Designing a minibinder for a YCII-related domain-containing protein

The target is a YCII-related domain-containing protein from Pseudomonadota.

Target sequence: MNDYIILMLNDAPGGGDWDCYIAGLRQTGHFDGGSSIGDGVRLRKGDADQPAGLAVTGFLHVRAASIDDAKRYLAGNPDYEAGGSVEIRELPRG

Starting binder sequence: GLTFENFDDFAATLEELAAKYVREEGVSEEEAQKLLDKALKLYKRAIEDFPDGADEAYNLLYFTFKGALEKLAQ

Structure prediction before any mutation:
Amino acid sequence: MNDYIILMLNDAPGGGDWDCYIAGLRQTGHFDGGSSIGDGVRLRKGDADQPAGLAVTGFLHVRAASIDDAKRYLAGNPDYEAGGSVEIRELPRG
Amino acid sequence: GLTFENFDDFAATLEELAAKYVREEGVSEEEAQKLLDKALKLYKRAIEDFPDGADEAYNLLYFTFKGALEKLAQ
């Protein structure tokens, strides 16, 4: 089992039923948590602080045998099913 | 995890669960049918989107549907 982060990007219409979808993810036994992602700050040593970009609106941490298996957790995802963009990336263990 | 041979198997499983909630938990037939129709559409889309490994998608859609029925039963 590998760890994957699912990132919802800032191009979905919103208003979906996240409660039921998250409850379904928990029932799979391969969901390790998630959160909405809000505003933030971008820092670089020697530079003035800048606002973080608005590229992402939330994340989900899932476990799967492969990235192809991880894609299946998009079924019923409120952003994905509404036509929003979603990224899946592996979280390497080392 | 749950496995389903085809669309008809998935549909029959969800229909049985919905009928149980209508009969035993007082869920409205109309609301249960709306949830069922949504889940079946998502299943067909999952086959199109994930043709070579739909079992995890089917489990997720099943549990999402079950959770929605439970919410209506309150």

All structures and binding outcomes here are computed predictions, and none has been measured in an experiment.

Problem: How would you characterise the impact of the binder mutation Phe50→Tyr on the bound state?

Solution: The bound state is predicted to be destabilised. Phe50, in the loop between the binder's second and third helices, rests against target Lys71 and Arg72. Tyrosine adds only a hydroxyl, yet the mutant cannot be placed reliably on the target. The ring's tip may have no room or partner for a polar group. The starting design remains the current lead.

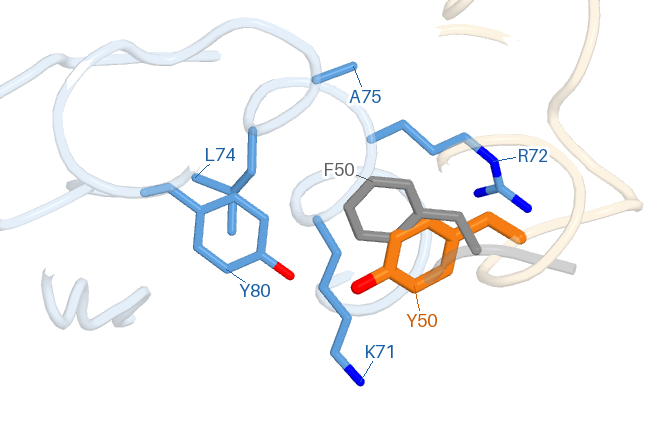
Phe50→Tyr near target Lys71, Arg72 and Tyr80, with the old side chain in gray, the new one in orange and target residues in blue. These views use one predicted model apiece and draw its polar contacts as dashes; only those that persist from model to model count as bonds in the text.

Problem: Would the Leu61→Val mutant bind better or worse than the current lead?

Solution: Far worse, by prediction. Leu61, in the binder's third helix, lies against target Ala75, and with valine no dependable complex emerges. Valine is shorter and less suited to helices, so it may fail to reach the small alanine. Leucine stays.

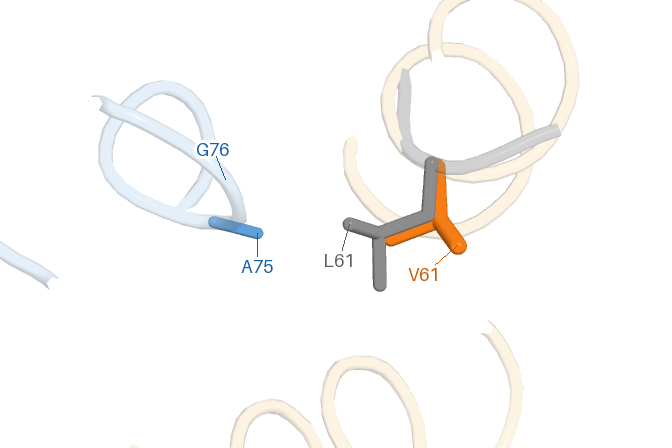
Leu61→Val beside target Ala75 and Gly76.

Problem: Does Ala57→Tyr leave binding unchanged?

Solution: No, predicted binding drops steeply. Ala57, in the third helix, sits against target Arg72, whereas the mutant's placement is uncertain. A large ring probably cannot fit where a methyl group does, and alanine is kept.

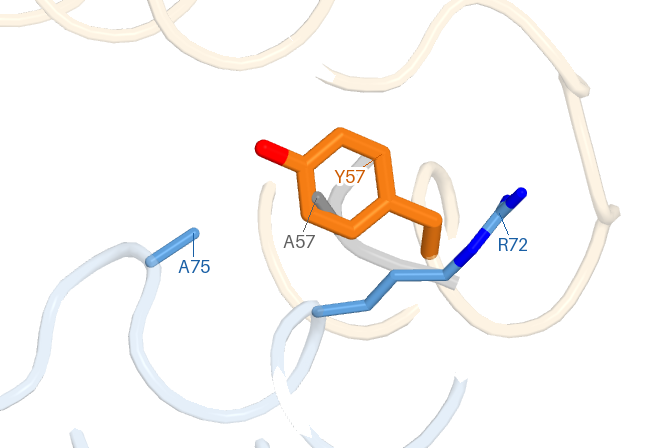
Ala57→Tyr beside target Arg72 and Ala75.

Problem: True or false: compared with the current lead, Thr64→Val changes binding very little.

Solution: True, as modelled. At this third-helix position, threonine and valine both contact target Cys20. They have nearly the same shape, and trading the hydroxyl for a methyl seems to matter little. The mutation is not adopted.

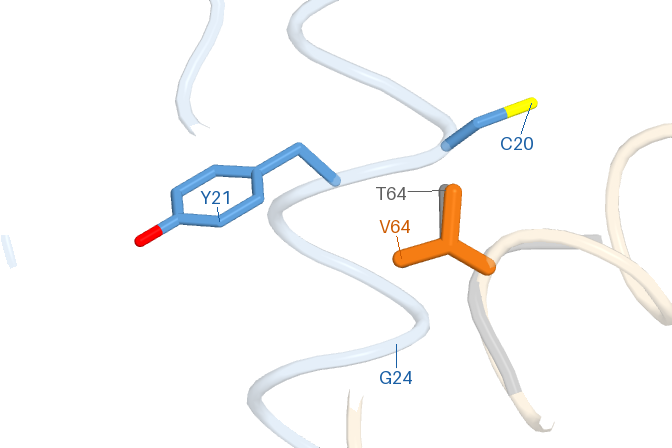
Thr64→Val near target Cys20, Tyr21 and Gly24.

Problem: What does Leu60→Tyr do to the bound state?

Solution: It is predicted to destabilise it greatly. Leu60, in the third helix, nestles among target Tyr21, Gly24, Leu25, Thr28 and Tyr73. The tyrosine mutant finds no convincing position, suggesting that this largely nonpolar hollow is too tight for a rigid ring with a polar tip. Leucine stays.

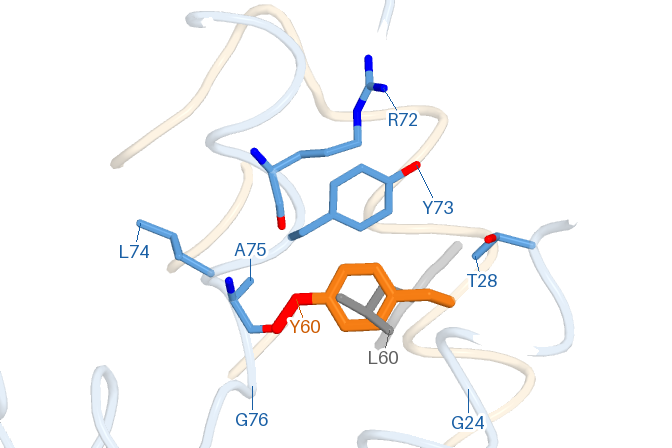
Leu60→Tyr near target Gly24, Thr28 and Tyr73.

Problem: Would the Thr64→Ile mutant bind better or worse than the current lead?

Solution: Better, by prediction. Ile64 keeps the contact with target Cys20 and also reaches target Tyr21. Nearby, binder Leu60 gives up Tyr21, and binder Phe63 gains target Thr28. Since valine made little difference, the benefit probably comes from isoleucine's extra reach more than from losing the hydroxyl. This mutant becomes the current lead.

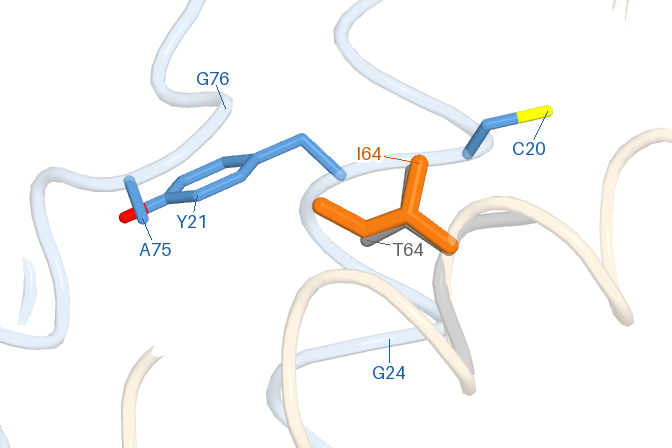
Thr64→Ile near target Cys20, Tyr21 and Gly24.

Problem: With Ile64 in place, does Leu60→Tyr leave binding unchanged?

Solution: No, predicted binding falls sharply. Leu60 now sits among target Gly24, Leu25, Thr28 and Tyr73, and tyrosine again yields no trustworthy complex. The new neighbour apparently makes the hollow no more welcoming to a ring, so the lead stands.

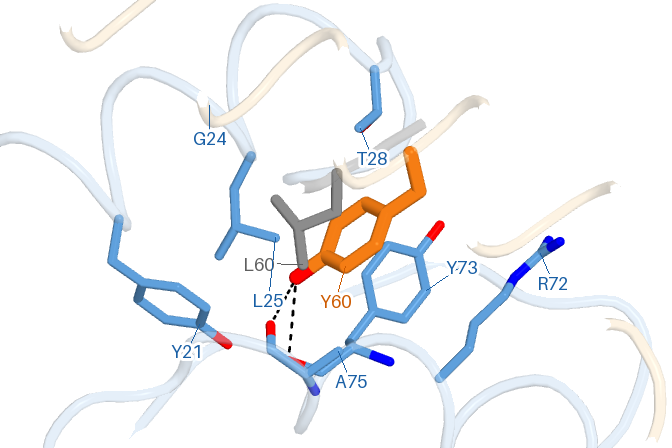
Leu60→Tyr among target Gly24, Leu25, Thr28 and Tyr73.

Problem: True or false: Gly53→Val changes binding very little.

Solution: False; predicted binding improves. Gly53, in the loop before the third helix, hydrogen-bonds through its backbone to target Arg72. Val53 replaces that bond with side-chain contacts to target Asp69 and Arg72. Binder Phe50 and Ala57 both leave Arg72, and Phe50 picks up target Leu74. The added nonpolar surface, or a less flexible loop, may outweigh the lost bond. Val53 joins Ile64 in the current lead.

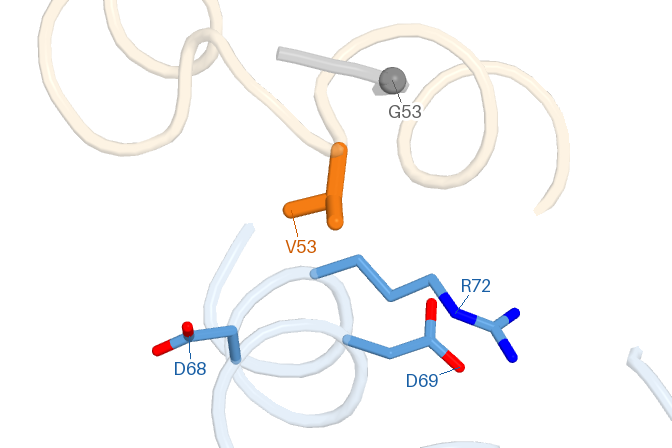
Gly53→Val near target Asp68, Asp69 and Arg72.

Problem: How would you characterise the impact of Leu60→Asn on the bound state?

Solution: The modelled bound state is strongly destabilised. Where leucine fits closely against target Gly24, Leu25, Thr28 and Tyr73, asparagine only grazes these residues and Arg72. Its polar amide is probably a poor match for the hollow, so avoiding bulk is not enough. Leucine stays.

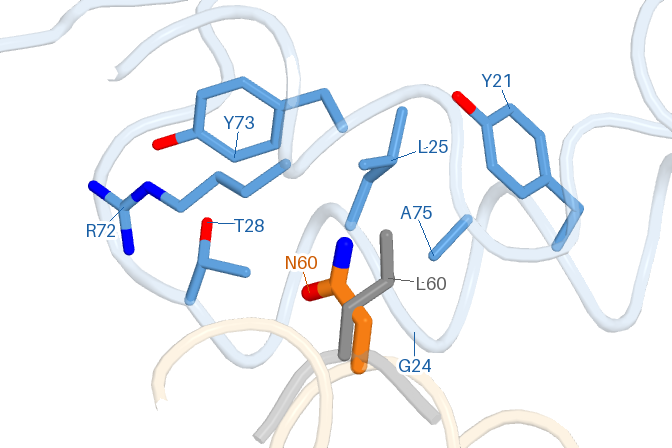
Leu60→Asn among target Gly24, Leu25, Thr28, Arg72 and Tyr73.

Problem: Would the Ala68→Ser mutant bind better or worse than the current lead?

Solution: Neither; the prediction is about the same. Both alanine and serine merely brush target Cys20 from the third helix. This position seems peripheral enough to tolerate a small hydroxyl without profiting from it. The lead keeps alanine.

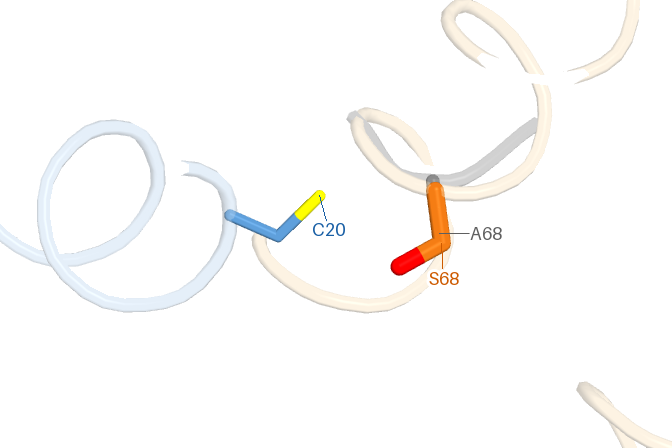
Ala68→Ser near target Cys20.

Problem: Does Leu60→Glu leave binding unchanged?

Solution: No, expected binding goes far down. The mutant has no reliable placement to replace leucine's fit against target Gly24, Leu25, Thr28 and Tyr73. Burying a carboxylate there would mean stripping away its water, a likely heavy cost. The mutation is dropped.

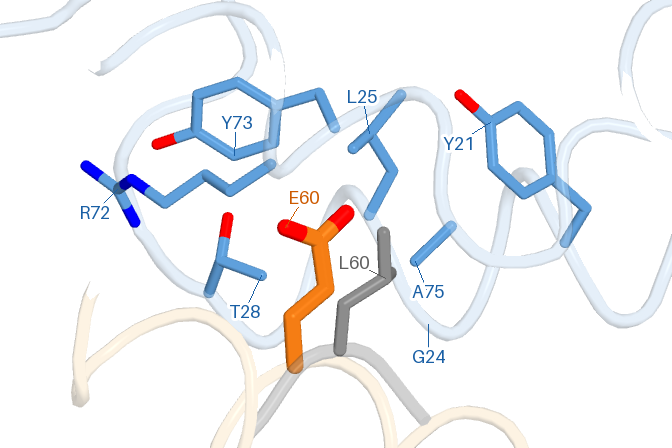
Leu60→Glu, overlaid on the earlier design's pose, among target Gly24, Leu25, Thr28 and Tyr73.

Problem: True or false: Arg45→Lys changes binding very little.

Solution: False; predicted binding deteriorates greatly. From the binder's second helix, Arg45 forms a salt bridge with target Glu81 and a hydrogen bond to its backbone. Lys45 makes no lasting contact, while binder Leu42 loses Glu81 and binder Leu60 loses target Thr28. The charge is the same, so arginine's longer reach and multiple hydrogen-bond donors probably matter. Arginine is retained.

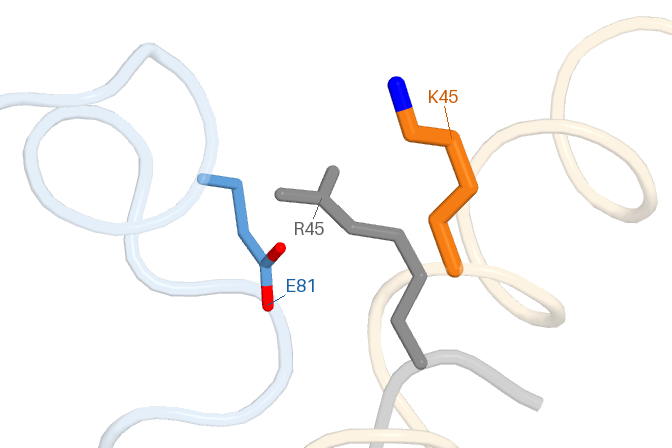
Arg45→Lys beside target Glu81.

Problem: What is the impact of Leu42→Arg on the bound state?

Solution: A large destabilisation is predicted. Leu42, in the second helix, leans on target Glu81. An arginine might seem a natural partner for that acid, but Arg42 holds no contact with the target. Binder Arg45 loses its salt bridge, binder Asp49 ends up near the like-charged Glu81, and binder Leu60 loses target Thr28. Leucine may help hold Glu81 where Arg45 can meet it, and it stays.

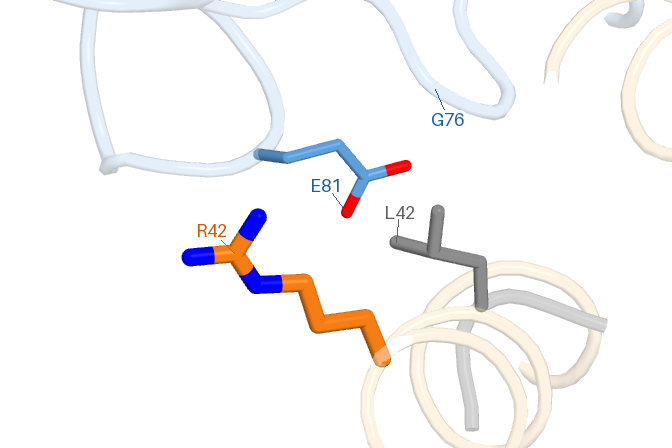
Leu42→Arg near target Gly76 and Glu81.

Problem: Would the Asp49→Thr mutant bind better or worse than the current lead?

Solution: Much worse, as computed. Asp49, at the end of the second helix, hydrogen-bonds to target Tyr80, which threonine only skims. A carboxylate is a good acceptor for a tyrosine hydroxyl, and threonine probably lacks the reach and charge to substitute. Aspartate is kept.

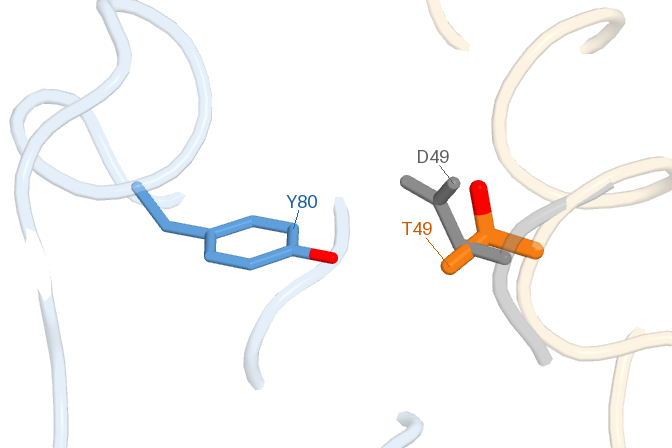
Asp49→Thr beside target Tyr80.

Problem: Does Lys34→Glu leave binding unchanged?

Solution: No, predicted binding declines severely. Neither residue at this second-helix position keeps contact with the target, yet binder Arg45 loses its salt bridge to target Glu81 and binder Leu60 loses target Thr28. Local contacts do not explain this. The charge reversal might disturb the helix or repel the acidic target from a distance. Lysine stays.

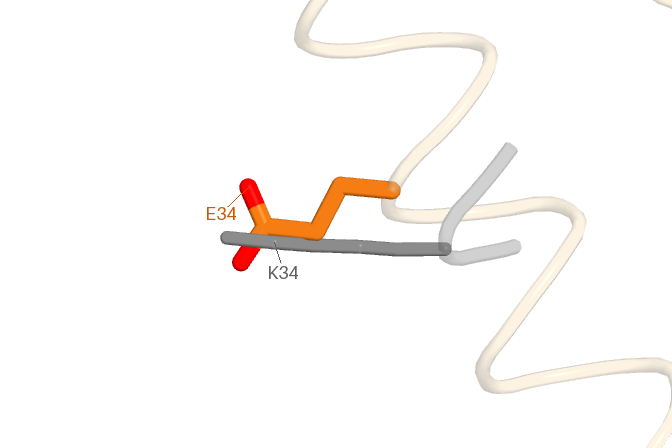
Lys34→Glu, with no target residue close enough to be drawn.

Problem: True or false: Ala46→Arg changes binding very little.

Solution: False; modelled binding becomes far weaker. Ala46, in the second helix, lightly touches target Ala75, and the arginine mutant cannot be positioned with confidence. A long, charged side chain may crowd this spot, even with target Glu81 nearby. The lead is unchanged.

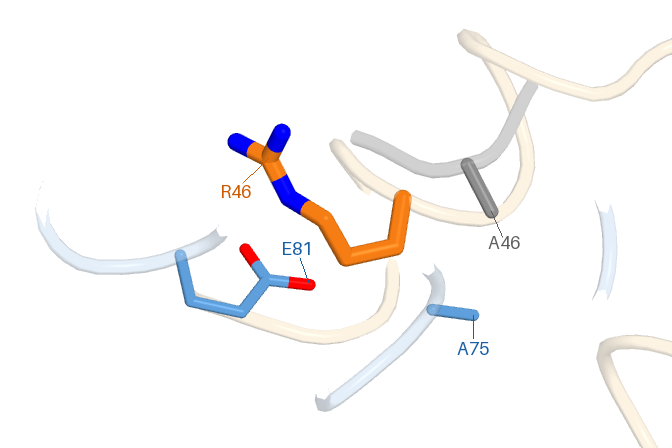
Ala46→Arg near target Ala75 and Glu81.

Problem: How would you characterise the impact of Gly67→Leu on the bound state?

Solution: The bound state is predicted to be heavily destabilised. Gly67, in the third helix, just grazes target Cys20, and leucine leaves the complex poorly defined. Although leucine generally suits helices better, glycine may be what lets this helix approach the target closely. Glycine stays.

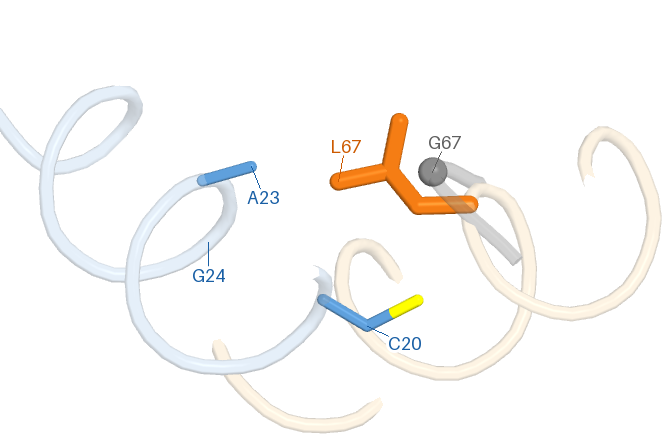
Gly67→Leu near target Cys20, Ala23 and Gly24.

Problem: Would the Ile47→Lys mutant bind better or worse than the current lead?

Solution: Better, according to the prediction. Neither isoleucine nor lysine at this second-helix position has a persistent contact with the target, so contacts do not account for the gain. Lysine may favor the helix or complement the target's net negative charge. Lys47 joins Val53 and Ile64 in the current lead.

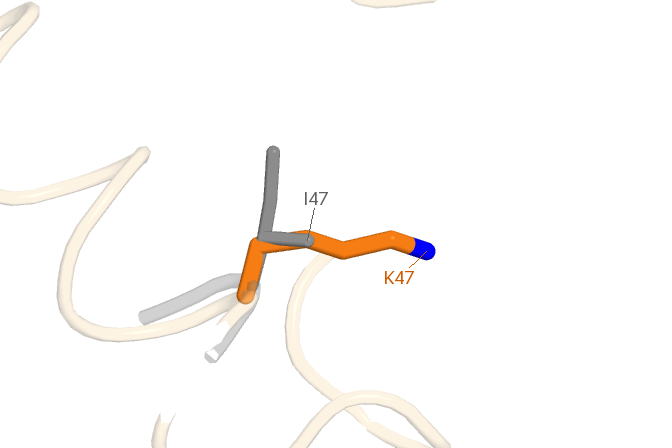
Ile47→Lys, with no target residue near enough to be shown.

Problem: With Lys47 in place, does Leu60→Asn leave binding unchanged?

Solution: No, predicted binding goes down by a wide margin. Asn60 forms a hydrogen bond to the backbone of target Ala75, but gives up leucine's close fit with target Gly24, Leu25, Thr28 and Tyr73. The polar bond seemingly cannot repay the lost nonpolar packing, and leucine remains.

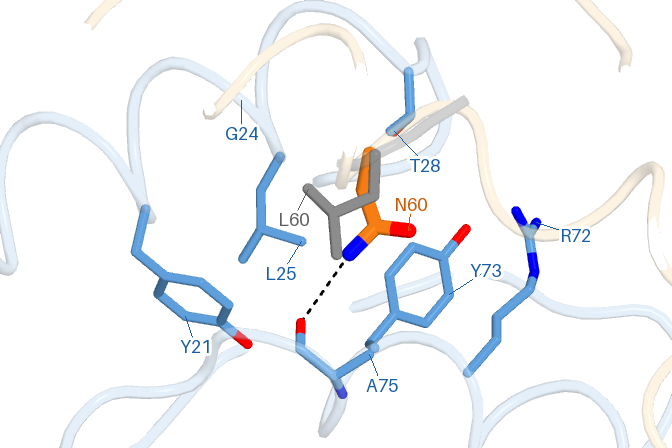
Leu60→Asn near target Gly24, Leu25, Thr28, Tyr73 and Ala75.

The best design overall carries Ile47→Lys, Gly53→Val and Thr64→Ile. It is predicted to bind far better than the starting design, with a confidently modelled interface.

Final binder sequence: GLTFENFDDFAATLEELAAKYVREEGVSEEEAQKLLDKALKLYKRAKEDFPDVADEAYNLLYFIFKGALEKLAQ

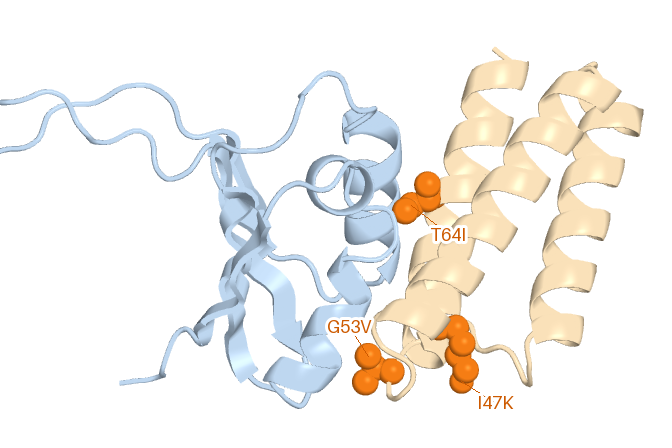
The whole final complex, with the target in pale blue, the binder in pale orange and the side chains that differ from the start as orange spheres.

The predictions favor a closely fitted nonpolar face on the binder's third helix. Leu60 occupies the hollow formed by target Gly24, Leu25, Thr28 and Tyr73, where tyrosine, asparagine and glutamate all fare far worse. Leu61 covers target Ala75 better than valine would, and Ile64 is long enough to span target Cys20 and Tyr21. Binder Phe63, never varied, lies against target Gly24 and Gln27.

On the second helix, the predictions favor specific partners for target Tyr80 and Glu81: Asp49 for a hydrogen bond to the tyrosine, Arg45 for a salt bridge to the glutamate, and Leu42 against Glu81 and target Gly76. In the loop they prefer Phe50, which ends up against target Lys71, Leu74 and Tyr80, and valine over glycine at position 53. Val53 is no longer among the main contacts in the final model, where binder Glu56 engages target Arg72. Away from the interface, lysine is favored at binder positions 34 and 47, for uncertain reasons.

The changes to avoid, on these predictions, are bulky side chains at binder Ala46, Ala57 and Gly67, polar groups at Leu42, Phe50 and Leu60, and the assumption that a similar residue will do, as with lysine for Arg45 or valine for Leu61.